# Designing a minibinder against NAD(+) diphosphatase: a residue-by-residue workshop

## The starting design and how it sits

The target is NAD(+) diphosphatase from Bacillota, an enzyme that cleaves NAD; the chain used here may be one domain of it. The binder is a 67-residue minibinder with three helices. Every structure and ranking below is a computed prediction, and no experiment has tested any of them.

Target sequence: MVCPTCGRRIYPRIIPAVIVGVTDGDRLLLTRYNRPGAYHALVAGFTEIGETLEETVRREVKEETGLDVEHVRYYKSQPWGIVDDLLAGFFCDVTGDTEIRMDDRELKEAVWTRREDIDGQPDNFSLTNEMMMLFKAGLEPKWRPESWMGFKT

Starting binder sequence: GRPYDFNNEEDRNYLSDLEERAEDRGYSRKKRRRVMKAFLKGLQENPGDVDEAREIAEETLEKFANQ

Computed backbone of the complex, before any changes:
Amino acid sequence: MVCPTCGRRIYPRIIPAVIVGVTDGDRLLLTRYNRPGAYHALVAGFTEIGETLEETVRREVKEETGLDVEHVRYYKSQPWGIVDDLLAGFFCDVTGDTEIRMDDRELKEAVWTRREDIDGQPDNFSLTNEMMMLFKAGLEPKWRPESWMGFKT
Amino acid sequence: GRPYDFNNEEDRNYLSDLEERAEDRGYSRKKRRRVMKAFLKGLQENPGDVDEAREIAEETLEKFANQ
């Protein structure tokens, strides 16, 4: 791109964002931002300089909910064209204490939700809703201890 | 509202424009990230309604103006 005012080349920023399905067995962590009428969604946030996507996942979950997680596993990415950006979907398992300590400056609600109680969102094409429905169906990617390097013999 | 449209130039530029406006107001990096995150969460929670997500982000941007 070329700035129409100054003529300089403008390179779109790429600010990867993660969408995170935090699991506790047959429960998924659902969140809702602070306003009436919003649908439940998943933990999400932008990377910071110097982070891997997996580090972003752990940081965002910790910041929003106080939870520690392990077994971070990639599901799917999706173009998110705000700045030609990338949304990356991950699942992870809570480790240790499952008590939610919500950051109420950002969230109105954070709740462990059983598979059968997941209602989803009206838009069937968002990565967030896809991940929620995948978990509801029991089809989410699960941790595989023998495949640390992505290799199974 | 309407869904986010990857082929719409205004939709593609909104987050960069939002961050730039927050930076021009002198907001800290933490505040700028919270403003940008408000848009992300707005889209997540209001699928098919980019205008609602923008309103949420603009409200968050203005919230910090009183500091």

In the starting model, helix 2 lies at the centre of the interface. Leu40 and Met36 pack on the target's Phe46, while Arg33, Arg34, Lys37 and Lys41 face target acids, including Glu48, Glu60, Glu64 and Glu106. Gln44 and Glu45 hydrogen-bond near the helix's end. Tyr4 and Phe6, in the N-terminal loop, touch Gly81, and Ile56 on helix 3 packs on Tyr33 and Arg35.

Each variant below is compared with the incumbent, the best design so far.

## L15V, M36G and P47H

Problem: Leu15 (helix 1) and Met36 (helix 2) both pack on the target's Phe46, and Pro47, in the loop after helix 2, packs on Gln121, Pro122 and Asp123. What happens when they become Val, Gly and His?

Solution: The variant is a poorer predicted binder, so the starting design remains the incumbent. Val15 moves to the target's Val83 and Gly36 hardly reaches Phe46, while His47 keeps its contacts and adds Tyr39. A likely reason is lost apolar contact with Phe46, since glycine has no side chain to offer.

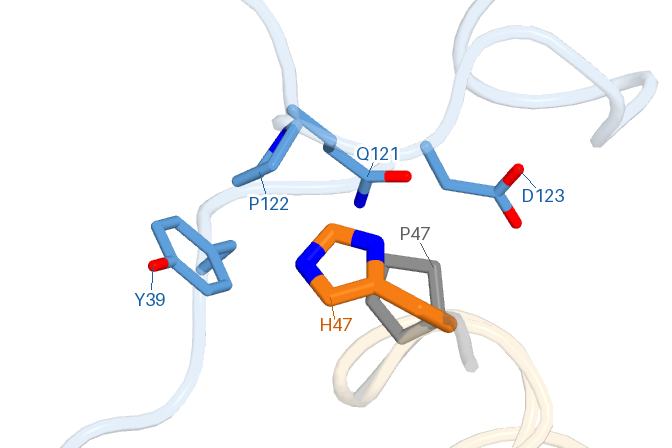
Close-up of P47H with target residues Tyr39, Gln121, Pro122 and Asp123; the old side chain is gray, the new one orange and the target blue. In every panel, a dashed line is a polar contact in that particular model; the description keeps to bonds found in a majority of the models.

## R33W, K37H and E45V

Problem: On helix 2, Arg33 pairs with the target's Glu48, and Lys37 with Glu60, Glu64 and Glu106. Glu45 packs on Arg32, Tyr33 and Ala38, its side chain bonds to Tyr33's backbone, and its backbone pairs with Tyr39's. Can Trp, His and Val take over?

Solution: This is a much poorer predicted binder, and the incumbent stands. The model settles on no reliable pose, so the new contacts cannot be read. Weaker positive charge opposite the target's acids may contribute; the three mutations cannot be separated.

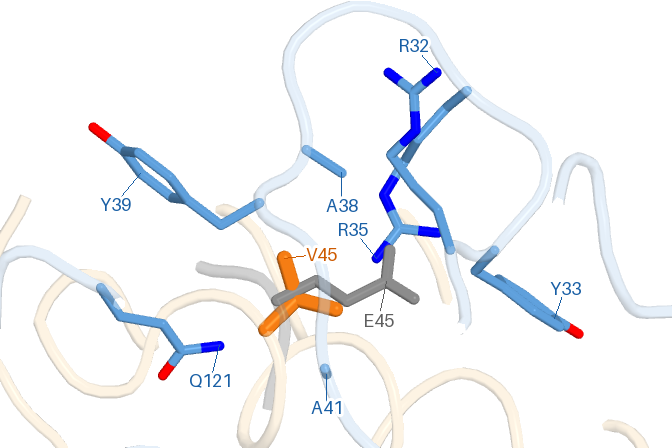
Close-up of E45V, laid onto the earlier design's pose, with target residues Arg32, Tyr33, Arg35, Ala38, Tyr39, Ala41 and Gln121.

## F6H, L40E and P47D

Problem: Phe6 packs on the target's Trp80 and Gly81, Leu40 on Ala44, Gly45, Phe46 and Trp80, and Pro47 on the Gln121–Asp123 loop. How do His, Glu and Asp fare in their places?

Solution: The combination is predicted to be deleterious and is not carried forward. The pose shifts. His6 bonds to Gly81's backbone and packs on Ile82, but Glu40 keeps only Phe46 from its old contacts, adds Val83 and sits near Asp85. Asp47 makes only slight contact. A charged side chain in an apolar patch, close to a like charge, is a plausible cause.

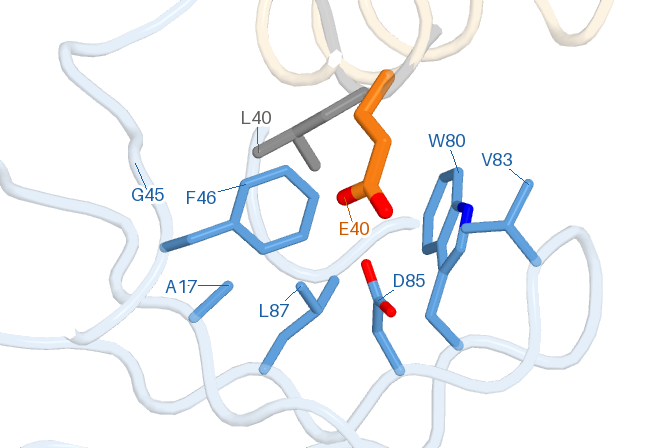
Close-up of L40E with target residues Ala17, Gly45, Phe46, Trp80, Val83, Asp85 and Leu87.

## L40S, Q44P and E45I

Problem: Leu40 fills the apolar patch around Phe46. Gln44 packs on Ala41 and Thr128, its side chain bonds to Thr128 and Leu42's backbone, and its backbone bonds to Gln121. Glu45 is the neighbour that contacts Tyr33 and Tyr39. What do Ser, Pro and Ile do here?

Solution: The variant is a far poorer predicted binder, leaving the incumbent unchanged. Again no dependable pose emerges, so individual contacts cannot be compared. Small, polar serine probably fills the apolar patch badly, though the other two mutations may matter as much.

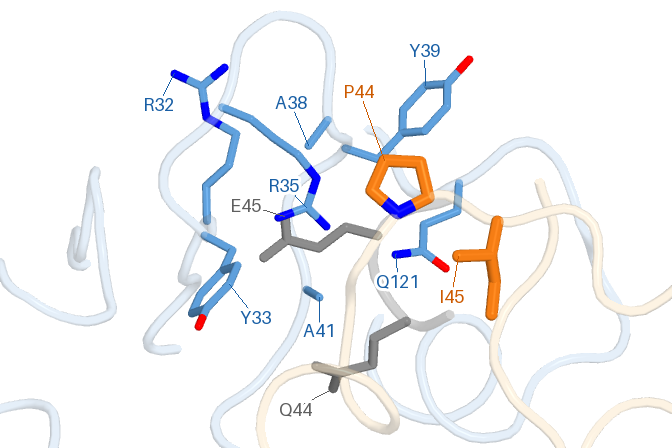
Close-up of E45I and Q44P, laid onto the earlier design's pose, with target residues Arg32, Tyr33, Arg35, Ala38, Tyr39, Ala41 and Gln121.

## K37R, E45A and G48Q

Problem: Lys37 reaches three target glutamates, Glu45 contacts Tyr33 and Tyr39, and Gly48, in the loop after helix 2, has no steady contact. What follows from Arg, Ala and Gln?

Solution: This is a better predicted binder, and all three mutations enter the incumbent. The pose shifts. Arg37 pairs with Glu60, Glu63 and Asp103, though near Arg59; Ala45 gives up its side-chain contacts but keeps the backbone bond to Tyr39; Gln48 bonds to Asp123. Arginine's retained positive charge suits this acidic region, but no single mutation can be credited.

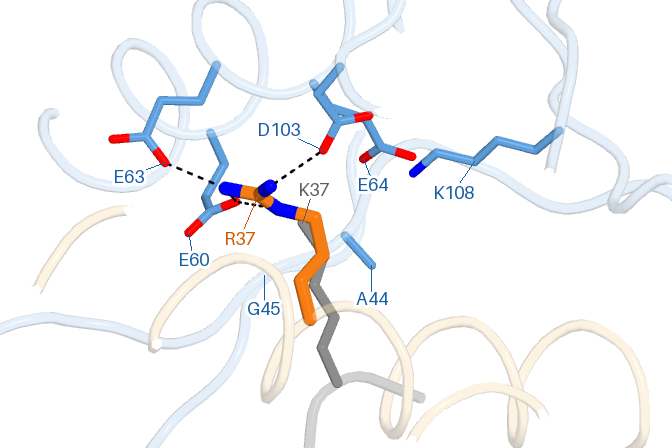
Close-up of K37R with target residues Ala44, Gly45, Glu60, Glu63, Glu64, Asp103 and Lys108.

## F6P and N46F

Problem: In the new pose Phe6 has no steady contact, and Asn46, in the loop after helix 2, only grazes the target's Ala38. Do Pro and Phe change the picture?

Solution: The pair is predicted to be beneficial, and both mutations are carried forward. Pro6 makes only a faint contact with Gly81, whereas Phe46 packs on Arg35, Gly37 and Ala38. The larger aromatic surface at position 46 is the likelier contributor, although the two mutations are not tested apart.

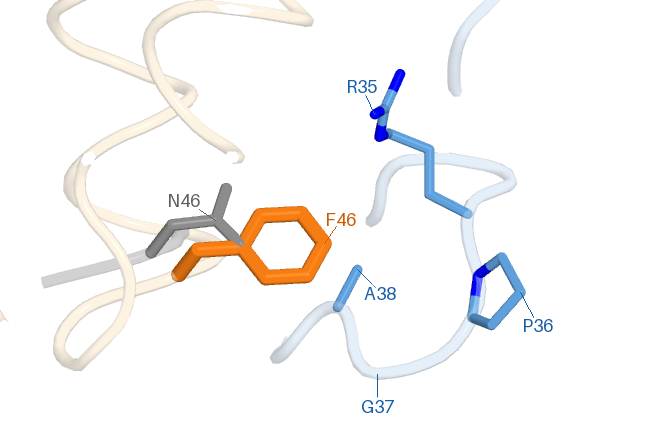
Close-up of N46F with target residues Arg35, Pro36, Gly37 and Ala38.

## E19R, R25A and K31Q

Problem: Glu19 and Arg25 on helix 1 and Lys31 on helix 2 have no steady target contacts. Does it matter if they become Arg, Ala and Gln?

Solution: The variant is predicted to be neutral, and the incumbent is kept. Ala25 and Gln31 still touch nothing steadily, and Arg19 lies near the target's Arg13, a like charge. Little direct contact changes at these positions, which fits the small effect.

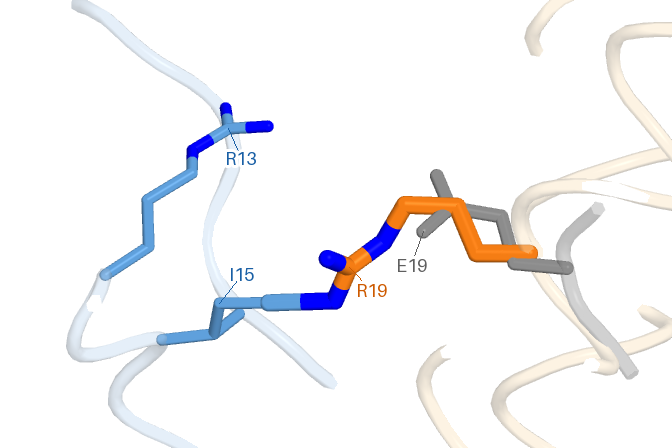
Close-up of E19R with target residues Arg13 and Ile15.

## R34L, R37W and E52L

Problem: Arg34 pairs with the target's Asp103 and also bonds to its backbone. Arg37 pairs with Glu60 and Asp103, and Glu52 on helix 3 pairs with Arg35. What if all three charges give way to Leu, Trp and Leu?

Solution: It is a much poorer predicted binder, so none of these mutations is adopted. Leu34 has no steady contact, Trp37 packs on Phe46 instead, and Leu52 only skims Arg35 and Pro36. The loss of several opposite-charge pairs at once is the probable reason.

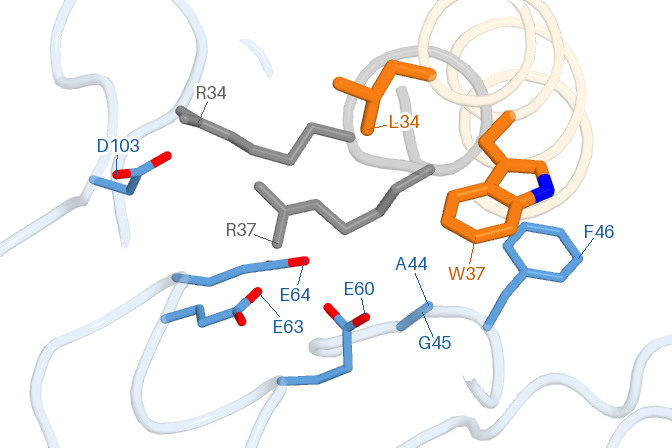
Close-up of R37W and R34L with target residues Ala44, Gly45, Phe46, Glu60, Glu63, Glu64 and Asp103.

## R25A and T60V

Problem: Arg25 has no steady contact, and Thr60 on helix 3 lightly touches the target's Asp104 and Leu107. Do Ala and Val alter the prediction?

Solution: Practically no difference is predicted, and the incumbent holds. Ala25 remains without contact, and Val60 keeps only a light touch on Leu107. Both positions seem peripheral to this interface.

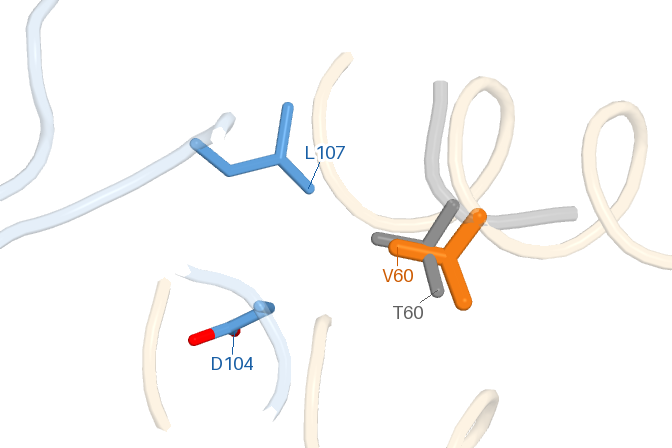
Close-up of T60V with target residues Asp104 and Leu107.

## L40V and E59D

Problem: Leu40 packs on Ala44, Gly45, Phe46 and Trp80, and Glu59 on helix 3 pairs with Arg35. Are the shorter Val and Asp good enough?

Solution: Together they make a poorer predicted binder, and the incumbent keeps Leu and Glu. Val40 holds Phe46 and Trp80 but loses Ala44 and Gly45, while Asp59 retains its salt bridge. Valine's smaller side chain probably fills the patch less fully.

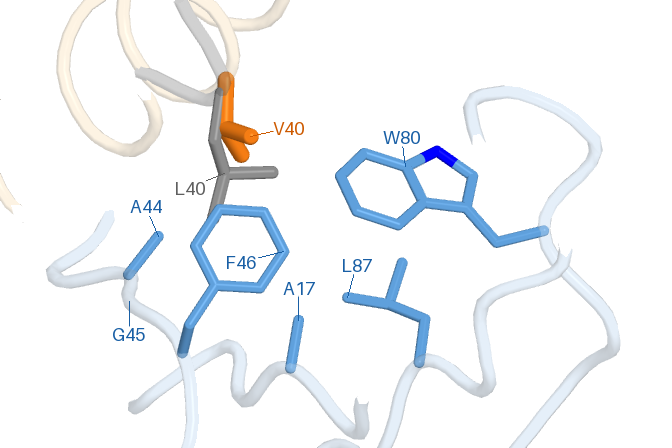
Close-up of L40V with target residues Ala17, Ala44, Gly45, Phe46, Trp80 and Leu87.

## E10D and R29P

Problem: Glu10 on helix 1 has no steady contact, and Arg29 on helix 2 only grazes the target's Ile49. What do Asp and Pro do?

Solution: The variant ranks level with the incumbent, which is retained. Neither new residue has a steady contact. Elsewhere Arg37 gains Glu63, while Lys41 loses its bond to Thr31; such mixed changes fit a neutral prediction.

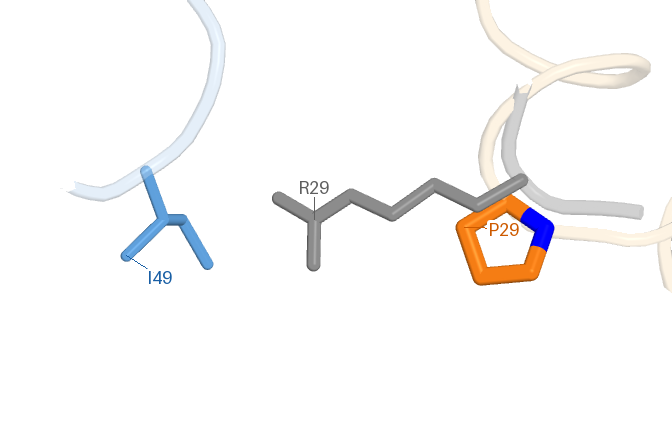
Close-up of R29P with target residue Ile49.

## P6L and E52F

Problem: Pro6 scarcely meets Gly81, and Glu52 pairs with Arg35. Can Leu and Phe gain from apolar contact?

Solution: The mutations are predicted to be neutral, and neither is kept. Leu6 packs on Gly81 and Ile82, and Phe52 packs on Tyr33 and Arg35 in place of the salt bridge. Meanwhile Arg34 loses its pairing with Asp103, so gains and losses may offset one another.

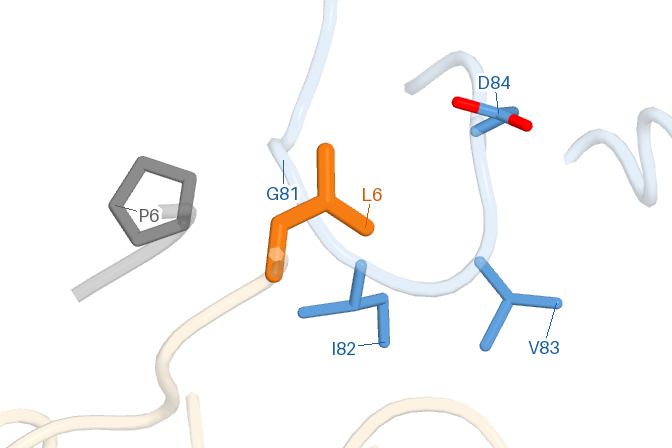
Close-up of P6L with target residues Gly81, Ile82, Val83 and Asp84.

## Q44L, A45V and F46M

Problem: Gln44 bonds to Thr128, Leu42 and Gln121, Ala45 packs on Tyr33 and pairs with Tyr39 through its backbone, and Phe46 covers Arg35, Gly37 and Ala38. What happens with Leu, Val and Met?

Solution: This variant is a far poorer predicted binder, and the incumbent survives intact. The pose shifts: Leu44 packs among Ala17, Ile19, Ala44, Trp80 and Leu87, Val45's backbone bonds to Gln121 instead of Tyr39, and Met46 moves to Tyr33 and Tyr39. Leucine's side chain cannot replace glutamine's hydrogen bonds, a likely part of the loss.

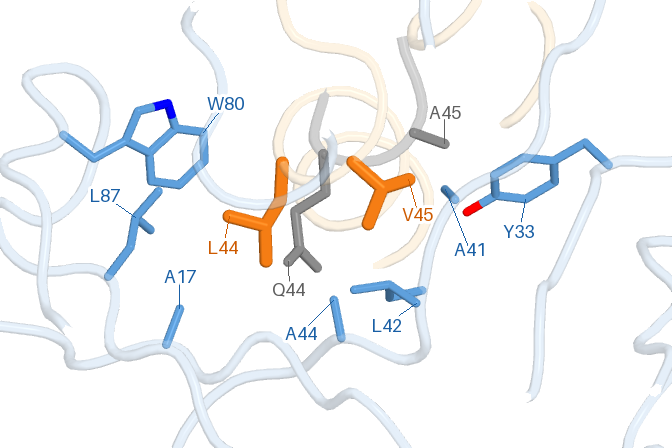
Close-up of Q44L and A45V, with the old binder laid onto the new pose, and target residues Ala17, Tyr33, Ala41, Leu42, Ala44, Trp80 and Leu87.

## L15V, E19R and R54K

Problem: Leu15 packs on the target's Phe46 and Ile82, while Glu19 and helix 3's Arg54 have no steady contact. How does the set Val, Arg and Lys perform?

Solution: It is a better predicted binder, and all three mutations join the incumbent. Val15 keeps Phe46 but drops Ile82, Arg19 lightly touches Ile15 and Phe46, and Lys54 stays free of contact. These modest changes do not clearly explain the gain.

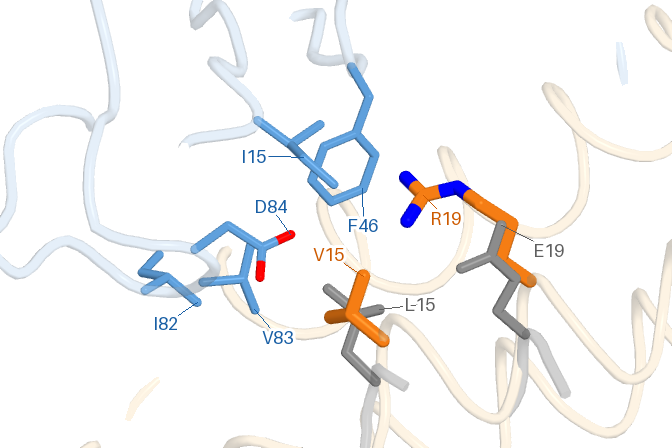
Close-up of L15V and E19R with target residues Ile15, Phe46, Ile82, Val83 and Asp84.

## V15L, R37K and K41I

Problem: Val15 packs on Phe46, and Arg37 pairs with Glu60, Glu63 and Asp103. Lys41 pairs with Glu64 and bonds to Thr31 and Leu42's backbone. What do Leu, Lys and Ile offer instead?

Solution: The variant is predicted to be deleterious, and the incumbent is unchanged. Leu15 still packs on Phe46, Lys37 pairs with Glu60 and Glu64 only, and Ile41 keeps just Tyr33. Uncharged isoleucine cannot pair with Glu64, which probably hurts.

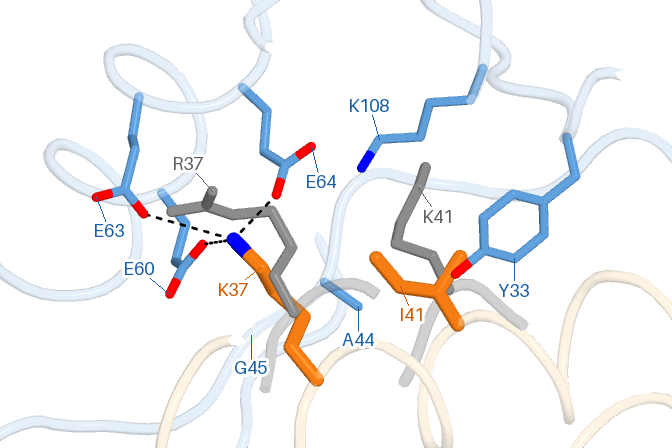
Close-up of R37K and K41I with target residues Tyr33, Ala44, Gly45, Glu60, Glu63, Glu64 and Lys108.

## R19Q, K41R and T60D

Problem: Arg19 grazes Ile15 and Phe46, Lys41 holds Glu64, Thr31 and Leu42, and Thr60 lightly touches Asp104 and Leu107. Do Gln, Arg and Asp serve as well?

Solution: No: this is a poorer predicted binder, and its mutations are dropped. Gln19 still makes only slight contact. Arg41 keeps Glu64 but loses both hydrogen bonds and nears Lys108, while Asp60 faces Asp104. Like charges at both places may explain the result.

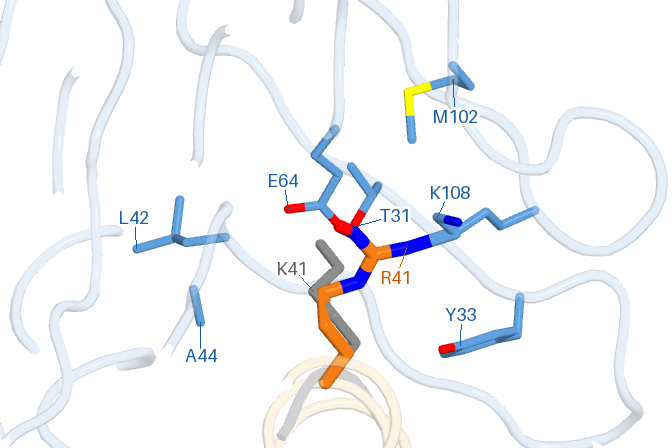
Close-up of K41R with target residues Thr31, Tyr33, Leu42, Ala44, Glu64, Met102 and Lys108.

## The final design

The overall best is the incumbent carrying L15V, E19R and R54K on top of F6P, N46F, K37R, E45A and G48Q. It is predicted to be a far better binder than the starting design, and its modelled interface is confident.

Final binder sequence: GRPYDPNNEEDRNYVSDLRERAEDRGYSRKKRRRVMRAFLKGLQAFPQDVDEAKEIAEETLEKFANQ

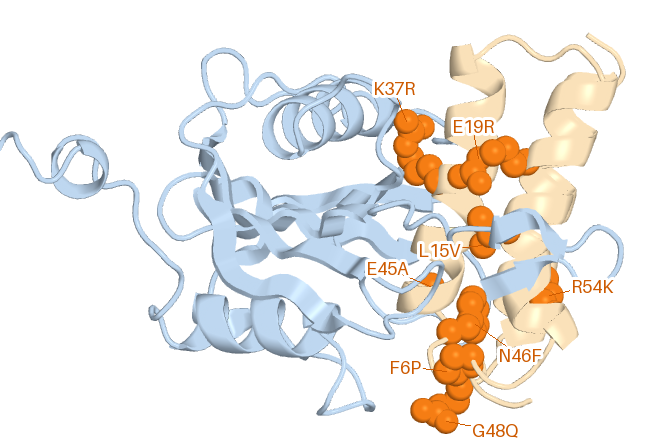
The whole final complex, with the target pale blue, the binder pale orange and the side chains that differ from the start shown as orange spheres.

## What this target wants from a binder

The predictions favor a helix 2 that is apolar at one point and positively charged around it. Position 40 meets the patch around Phe46 and favors leucine: Glu, Ser and Val all appear in losing variants. Met36 packs on Phe46 too, and Gly there belongs to a poorer set.

Near Glu60, Glu63 and Asp103, position 37 favors arginine; His, Trp and Lys replacements all sit in losing combinations. Lysine suits position 41, where it reaches Glu64, Thr31 and Leu42, and neither Ile nor Arg does as well in the sets tried. Arg33 and Arg34 are best left charged, opposite Glu48 and Asp103–Asp104.

At the helix's end, the predictions favor Gln44 for its hydrogen bonds and small Ala45, since Val and Ile at 45 occur only in much poorer variants. Phe46 then covers Arg35, Gly37 and Ala38, and Pro47 is worth keeping. On helix 3, acids at 52, 55 and 59 pair with Arg35, although Phe52 is tolerated in one neutral pair.

Position 15 is less certain: Val appears in both a losing and a winning set. Positions 10, 25 and 31 look permissive. Avoid acids near Asp85 or Asp104, and avoid removing several charges at once. Most mutations are tested together, so these preferences remain provisional.